Mutations in an antibody Fv against a Pseudomonas immunity protein

The target, an immunity protein from Pseudomonas or possibly one domain of it: MSIVEQIVKNESVEDVLTLFALNKGLPSLDMMFSRYRREVIISGEFLRVYRRLFDEGVLAPGDNIIAAKGPNWKEPKFLSDKRYAV

The starting Fv, numbered sequentially along each chain: VH: QVQLVESGGNVVQPGRSLRLSCTASGFTLSSYYMHWVRQAPDKGLEWVAIIVPQIDMKFYADSVKGRFTISRDNSKDTLYLQMNSLRAEDTAVYYCAKSDSYADKSAGMDVWGQGTTVTVSS VL: DIQMTQSPSTLSASVGDRVTITCRASQSVDDDLAWYQQKPGKAPKLLIYKADSLHSGVPSRFSGSGSGTEFTLTISGLQPDDFATYYCQQFDSSITFGQGTKVEIK

This is the structural model for those sequences.
């Protein structure tokens, strides 16, 4: 199981998107969840959380189709805790 | 039958505005990622804009940001591209295209319209 | 933005040939890559998504491979219907098409 798969399966949608939206566009993030945690897409949770992260200032518009850090961005706990090697 | 049909292409002078339409049939337009993609004469494909399913989030290529606006009218299953401050380099065939929410499948643009031609003549 | 470079730009081939088209990304795009076929005066048509997954209704003589920065589209046993221009397209951190590869009859 890859590190990306472990993170997507084990961490909150909020925390996954807070990190990965900075360098992956929305279609790529959609496919990442569709591959490893399909229920998040089917339920509509993915888009609800993505929109909410912008509304709450965690994310801000970035270049092209990616996000930038918003004024309320904070490193997800799984990253600061170093839960995943490498 | 799943279909997209563009309209509104025209010949216009630089600095003018034009609005393109793309009407969907056979599916609910707001359930899918919708794109505009253009192709200049004898050139390759260039992505222009995307609108996100369900919610009103939009993204643009840097070459059109600030000049073009993608939008949709869900009651008419119609996608729009408002093109302002047109330039000669905007001359192209403009396609609308659909890509799926990836839970069911495809990460590509699986349905395309026939295209509508915009010529910006200086 | 990620740049996509296709090679060759033009390829001459005969019916029955095995044809390989290469697409190189300027940085890794994982498997966030699609291939399209376009004939003159027509809209593009999706062939391959996720680098190696065949889109519904596409003949099995088409196949895709690769990940990261190097990708190939292979046509095994070229048919008359396959003379067209082919584009790769990535959607990782931007949405970018390659410049195209024209496959012509020899």

All structures and effects on binding described here come from computational prediction, and none has been measured.

Candidate 1. Heavy-chain Y102->G outperforms the starting design in silico and replaces it as the reference. The tyrosine, in CDR-H3, rests against target M31 while its backbone hydrogen-bonds to target D30. Glycine keeps that bond and gives up the M31 contact, and heavy-chain Y33 also loses contact with target L26. Since the gain comes despite less packing, the useful part of this position is probably its backbone, which glycine may allow to settle more comfortably against the target helix.

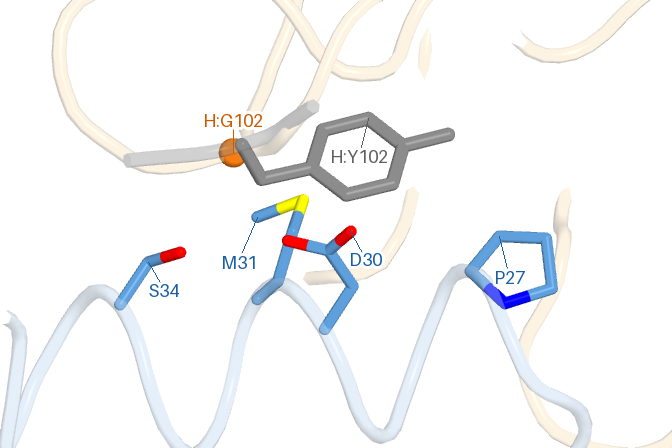
Heavy-chain Y102->G beside target P27, D30, M31 and S34, with the old side chain in gray, the new one in orange and target residues in blue. Only one of the repeated predictions is pictured each time, with dashes for its possible hydrogen bonds; the text goes by what most predictions agree on, which may be fewer bonds.

Candidate 2. With heavy-chain D56->N, predicted affinity is essentially unchanged, and the reference stands. The CDR-H2 aspartate only grazes target R51, whereas the asparagine hydrogen-bonds to it through the backbone. Heavy-chain Y33 also regains target L26. A backbone bond needs no particular side chain, and the negative charge here seems to contribute little despite the nearby arginine.

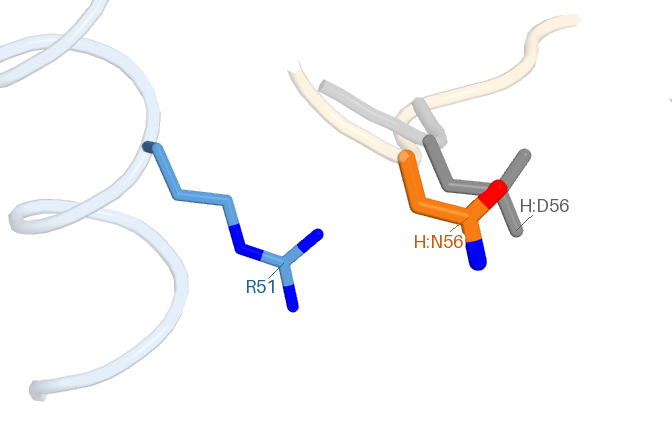
Heavy-chain D56->N with target R51.

Candidate 3. Heavy-chain P53->R + M57->F + A107->P performs about as well as the reference in silico and is not carried forward. In CDR-H2, R53 keeps the proline's contact with target L47 and adds a salt bridge to target D30, while F57 covers target Y50, R51 and F54 as methionine did. In CDR-H3, P107 presses more closely on target M31, and heavy-chain Y33 gains contact with target L26 and P27. However, heavy-chain S101 and G102 lose their hydrogen bonds to target D30. The new salt bridge may simply trade one way of engaging that carboxylate for another.

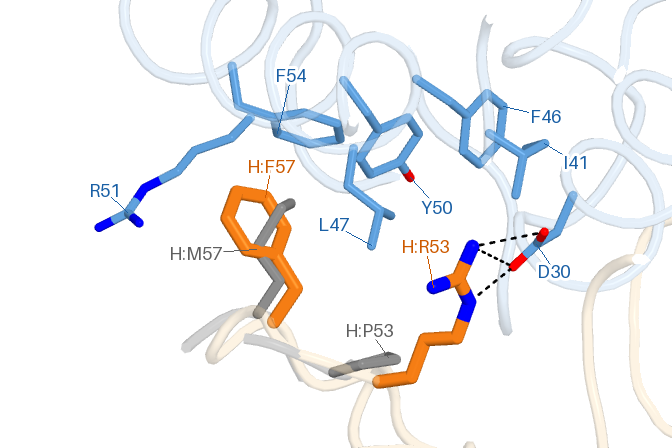
Heavy-chain M57->F + P53->R among target D30, I41, F46, L47, Y50, R51 and F54.

Candidate 4. Heavy-chain V52->Y + light-chain F91->S + light-chain S93->V is predicted to destabilize the complex severely, so the reference is retained. Heavy-chain V52 sits against target L26 and L47. The larger tyrosine keeps L26, leaves L47, and reaches target Y50 and the backbone of target I65, while heavy-chain M57 loses Y50. In CDR-L3, serine can only brush the surface where F91 lay on target P27, S28 and M31, and position 93 stays loosely engaged. Crowding in CDR-H2 and lost hydrophobic cover in CDR-L3 are both plausible causes, and this candidate cannot separate them.

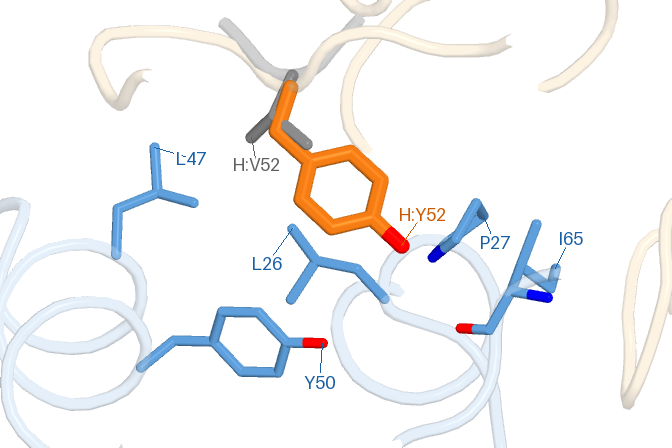
Heavy-chain V52->Y among target L26, P27, L47, Y50 and I65.

Candidate 5. Light-chain D31->G leaves predicted affinity about where it was, and the reference stays. The CDR-L1 aspartate forms a salt bridge with target R35, which glycine scarcely reaches. Elsewhere, heavy-chain Y33 gains target L26 and heavy-chain P53 loses target L47. The bridge appears dispensable, perhaps because water competes well for charged groups at the edge of an interface.

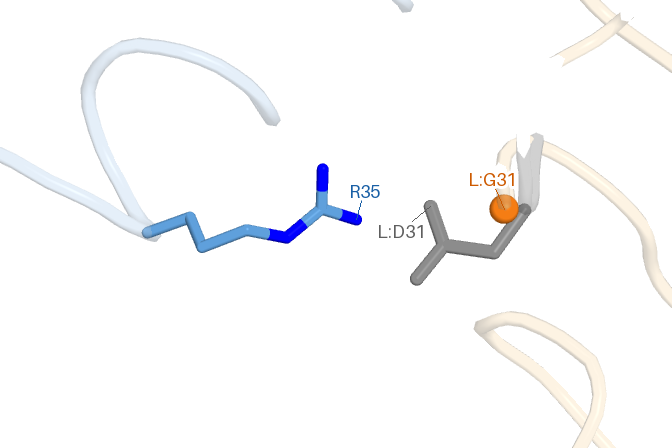
Light-chain D31->G with target R35.

Candidate 6. Predicted affinity increases with heavy-chain A103->S + light-chain D32->A + light-chain D92->E, which becomes the reference. Heavy-chain S103 keeps the alanine's backbone hydrogen bond to target S34. Light-chain A32 gives up the aspartate's bond to target S28, but the longer E92 in CDR-L3 takes over, bonding to S28 through both side chain and backbone while preserving the salt bridge to target K24. Light-chain D30 loses its own bridge to K24, and the contact with target I65 passes from light-chain I95 to heavy-chain I50. One glutamate serving both K24 and S28 may suit this spot better than a cluster of aspartates, although no single mutation can be credited.

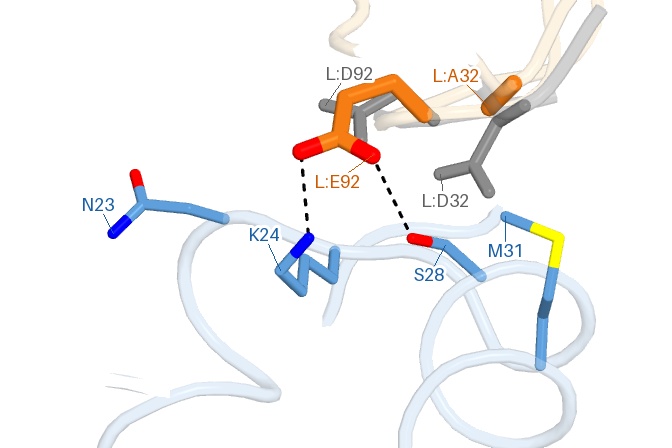
Light-chain D92->E + D32->A near target N23, K24, S28 and M31.

Candidate 7. Heavy-chain K58->Q makes no appreciable difference in silico and is set aside. Neither side chain at this CDR-H2 position has a lasting contact with the target. Heavy-chain D56 gains a backbone hydrogen bond to target R51, and heavy-chain S106 loses its bond to target D30. Removing the positive charge appears harmless, as might be expected for a residue outside the contact surface.

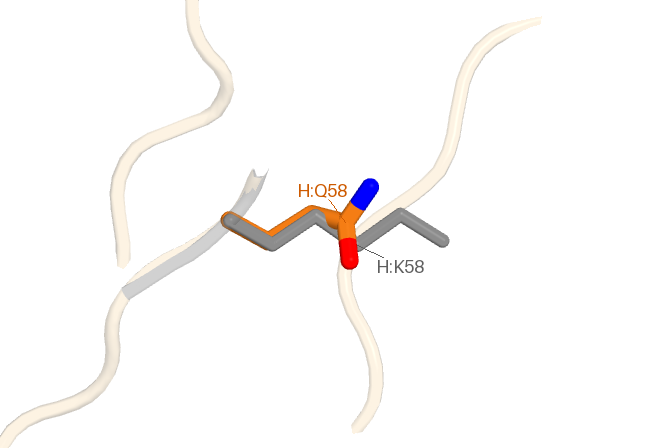
Heavy-chain K58->Q, with no target residue near enough to be drawn.

Candidate 8. Heavy-chain S30->N + K58->Q + A107->G + light-chain L33->F is predicted to stabilize the complex, and the reference now takes on all four mutations. Heavy-chain positions 30 and 58 and light-chain position 33 make no persistent target contact before or after, and heavy-chain G107 loosens the alanine's contact with target P27. Light-chain S93 comes to lie against target I66, while light-chain E92 loses its backbone bond to target S28. These contacts do not explain the gain. An indirect effect on loop shape is possible, and K58->Q alone was neutral in candidate 7.

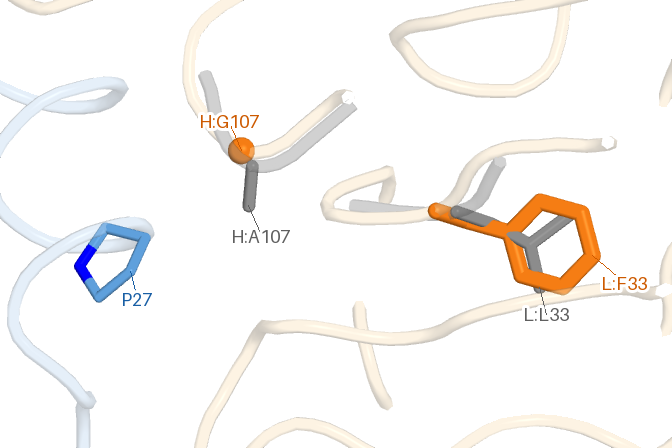
Heavy-chain A107->G + light-chain L33->F, shown with target P27.

Candidate 9. For light-chain I95->M, predicted affinity matches that of the reference, which is kept. The CDR-L3 isoleucine lies at the limit of contact with target P27 and N64, and the longer, flexible methionine reaches P27 properly. The added hydrophobic contact brings no evident benefit, so this position does not seem to limit the design.

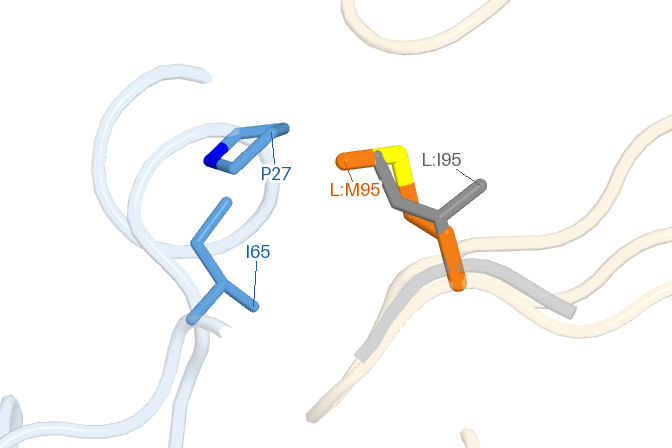
Light-chain I95->M with target P27 and I65.

Candidate 10. Heavy-chain M57->G underperforms the reference in silico and is dropped. Methionine lies across target Y50, R51 and F54, a helical surface whose aromatic rings and arginine stem suit a long nonpolar side chain. Glycine loses all of this, while the contact with target L47 merely shifts from heavy-chain P53 to Q54. As a lone mutation, it gives direct evidence that M57 matters, most likely by covering that surface, as phenylalanine also did in candidate 3.

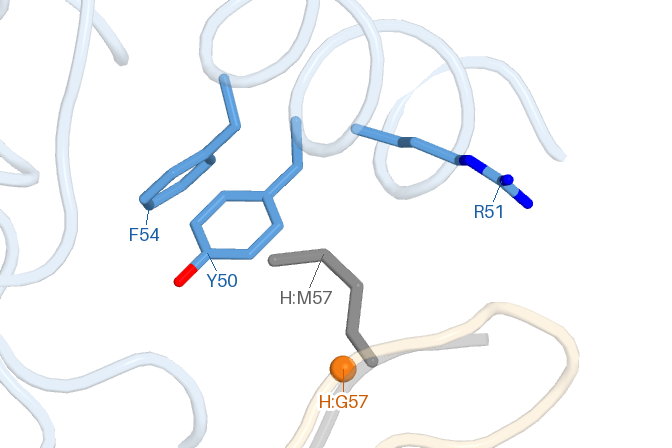
Heavy-chain M57->G opposite target Y50, R51 and F54.

Candidate 11. Predicted affinity is lower for heavy-chain G102->R + light-chain S94->T + light-chain I95->V, and the reference holds. By now the backbone of heavy-chain G102 hydrogen-bonds to target D30, S34 and R38. Arginine loses these bonds and only skims target I41, and neighboring heavy-chain S103 loses its backbone bond to target S34. The light-chain changes look mild, since T94 still meets target N64 and V95 remains marginal. The arginine is the likeliest cause, as its bulk and its charge near target R38 could both push CDR-H3 away.

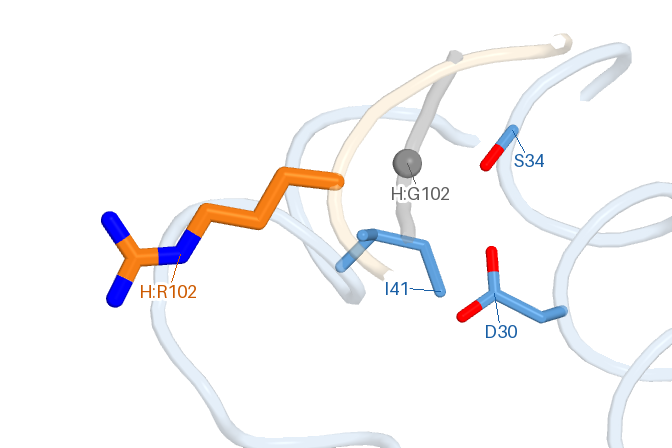
Heavy-chain G102->R near target D30, S34 and I41.

Candidate 12. With heavy-chain G102->N + S106->N + light-chain K50->L + F91->Y, predicted affinity decreases, leaving the reference in place. Several changes look attractive. Heavy-chain N102 keeps backbone bonds to target D30 and R38 and adds side-chain contacts with target R38 and I41, heavy-chain N106 adds a bond to target S34, and light-chain L50 in CDR-L2 reaches target M31. Yet heavy-chain positions 102 and 103 both lose their backbone bonds to S34, and light-chain Y91 makes only glancing contact with target P27, S28 and M31. The added contacts apparently fail to make up for a poorer fit of CDR-H3, light-chain position 91, or both.

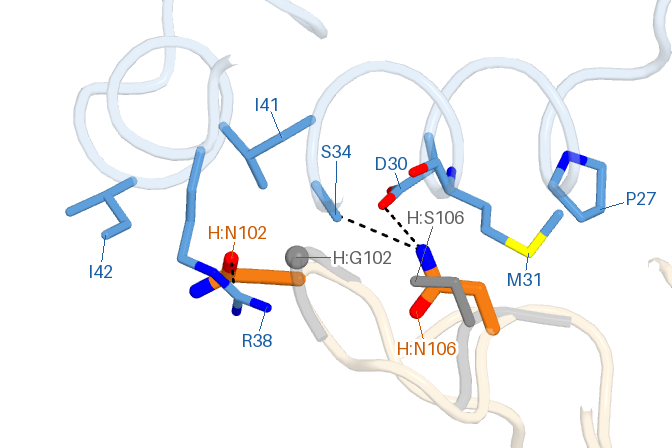
Heavy-chain G102->N + S106->N among target P27, D30, M31, S34, R38, I41 and I42.

Candidate 13. Light-chain S93->F is predicted to leave the stability of the complex much the same and is not adopted. Phenylalanine keeps the serine's contact with target I66 but loses the main-chain hydrogen bond to target G25, and heavy-chain D62 loses its bond to the backbone of target N64. Either these bonds are worth little or the ring compensates for them. In both cases, the position has room for a large side chain.

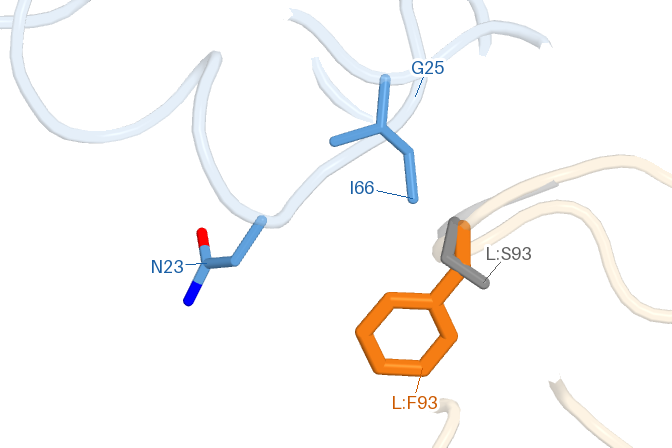
Light-chain S93->F near target N23, G25 and I66.

Candidate 14. Heavy-chain M57->L + G102->Y + light-chain E92->Y + S93->T underperforms in silico by a wide margin, and the reference is unchanged. Heavy-chain L57 retains target Y50 but no longer reaches target R51 or F54. Heavy-chain Y102 touches target I41 and keeps a backbone bond to target R38, while losing those to target D30 and S34. Light-chain Y92 still lies along target K24 but has neither the salt bridge nor the bond to target S28, and light-chain T93 loses the main-chain bond to target G25. Heavy-chain V52 and I55 also leave target L47. The damage is probably shared, though candidate 1 already favored glycine over tyrosine at heavy-chain position 102.

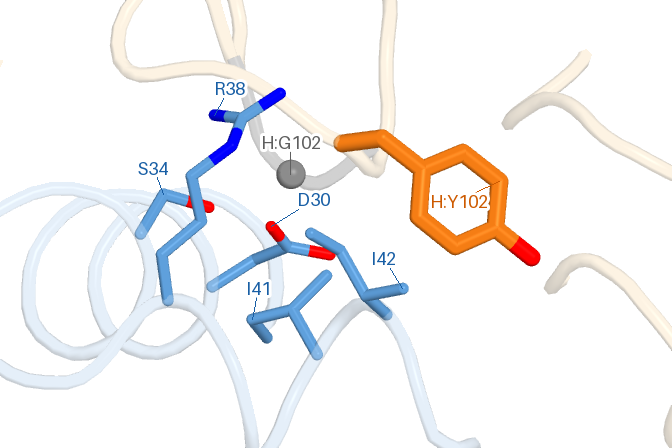
Heavy-chain G102->Y among target D30, S34, R38, I41 and I42.

Candidate 15. Light-chain F91->L is on a par with the reference in silico and does not replace it. Leucine keeps target M31 but gives up the ring's contact with target P27 and S28. Light-chain A32 and K50 close in on M31, while heavy-chain S106 loses both M31 and its bond to target D30. An aromatic ring therefore seems unnecessary here, provided a hydrophobic side chain and its neighbors still cover the methionine.

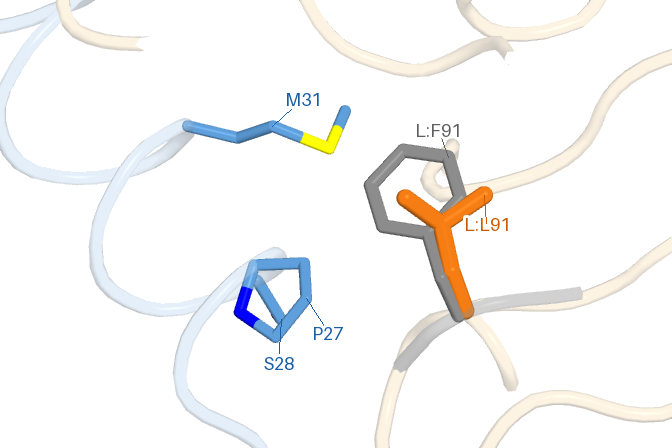
Light-chain F91->L against target P27, S28 and M31.

Candidate 16. Predicted affinity is far lower with heavy-chain Y33->G + F59->L + light-chain F91->L + S93->E, and the candidate is discarded. In CDR-H1, Y33 lies against target L26 and D30 and hydrogen-bonds to D30. Glycine does neither, although heavy-chain Y32 picks up contacts with target L26, D30 and L47. Heavy-chain L59 keeps target I65 but trades target Y50 for N64. Light-chain L91 now meets target P27 instead of M31, and light-chain E93 loses the main-chain bond to target G25. Because F91->L was tolerated alone, as was losing that bond in candidate 13, removal of Y33 is the leading suspect, though the other mutations may contribute.

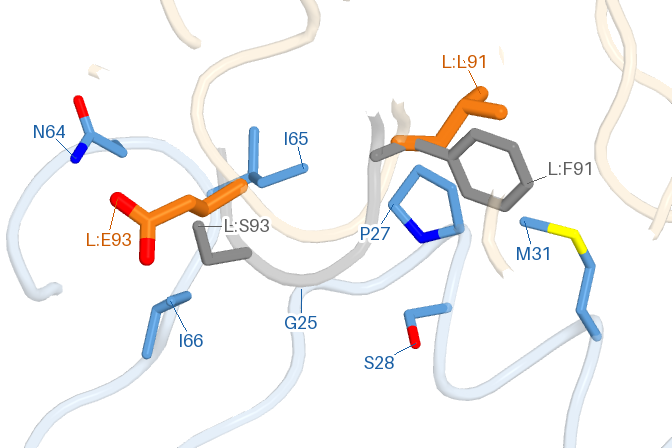
Light-chain F91->L + S93->E among target G25, P27, S28, M31, N64, I65 and I66.

The best design is candidate 8, which has a confidently modelled interface and far outperforms the starting Fv in silico. It carries heavy-chain S30->N + K58->Q + Y102->G + A103->S + A107->G and light-chain D32->A + L33->F + D92->E.

Its sequence: VH: QVQLVESGGNVVQPGRSLRLSCTASGFTLNSYYMHWVRQAPDKGLEWVAIIVPQIDMQFYADSVKGRFTISRDNSKDTLYLQMNSLRAEDTAVYYCAKSDSGSDKSGGMDVWGQGTTVTVSS VL: DIQMTQSPSTLSASVGDRVTITCRASQSVDDAFAWYQQKPGKAPKLLIYKADSLHSGVPSRFSGSGSGTEFTLTISGLQPDDFATYYCQQFESSITFGQGTKVEIK

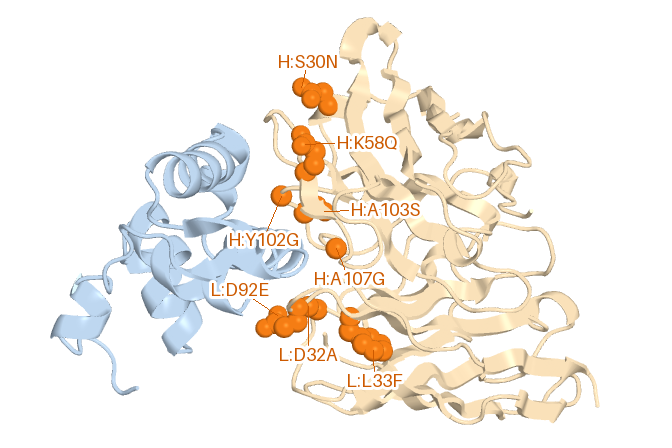
The whole final complex, with the target in pale blue, the binder in pale orange and the side chains that differ from the start as orange spheres.

The predictions favor a binder that brings the CDR-H3 backbone close to target D30, S34 and R38, with glycine at heavy-chain position 102 and a small residue at 103. They also favor a long or aromatic hydrophobic side chain at heavy-chain position 57, spanning target Y50, R51 and F54. Heavy-chain 102 and 57 are the best-supported choices, since single mutations show an effect at each. Evidence from combined mutations supports keeping heavy-chain Y33 at target L26 and D30, a compact heavy-chain V52 between target L26 and L47, and heavy-chain F59 at target Y50 and I65. On the light chain, the predictions favor phenylalanine or leucine at position 91 over target M31, and glutamate at 92, paired with alanine at 32, to engage target K24 and S28.

Heavy-chain positions 56 and 58 and light-chain positions 31, 93 and 95 each accept the single substitution tried with little predicted effect, and gaining or losing one peripheral contact often changes little. The changes to avoid are adding a side chain at heavy-chain 102 and stripping it from heavy-chain 57. With less certainty, the predictions also disfavor removing heavy-chain Y33, enlarging heavy-chain V52, placing a hydroxyl-bearing residue at light-chain 91 and giving up the acid at light-chain 92.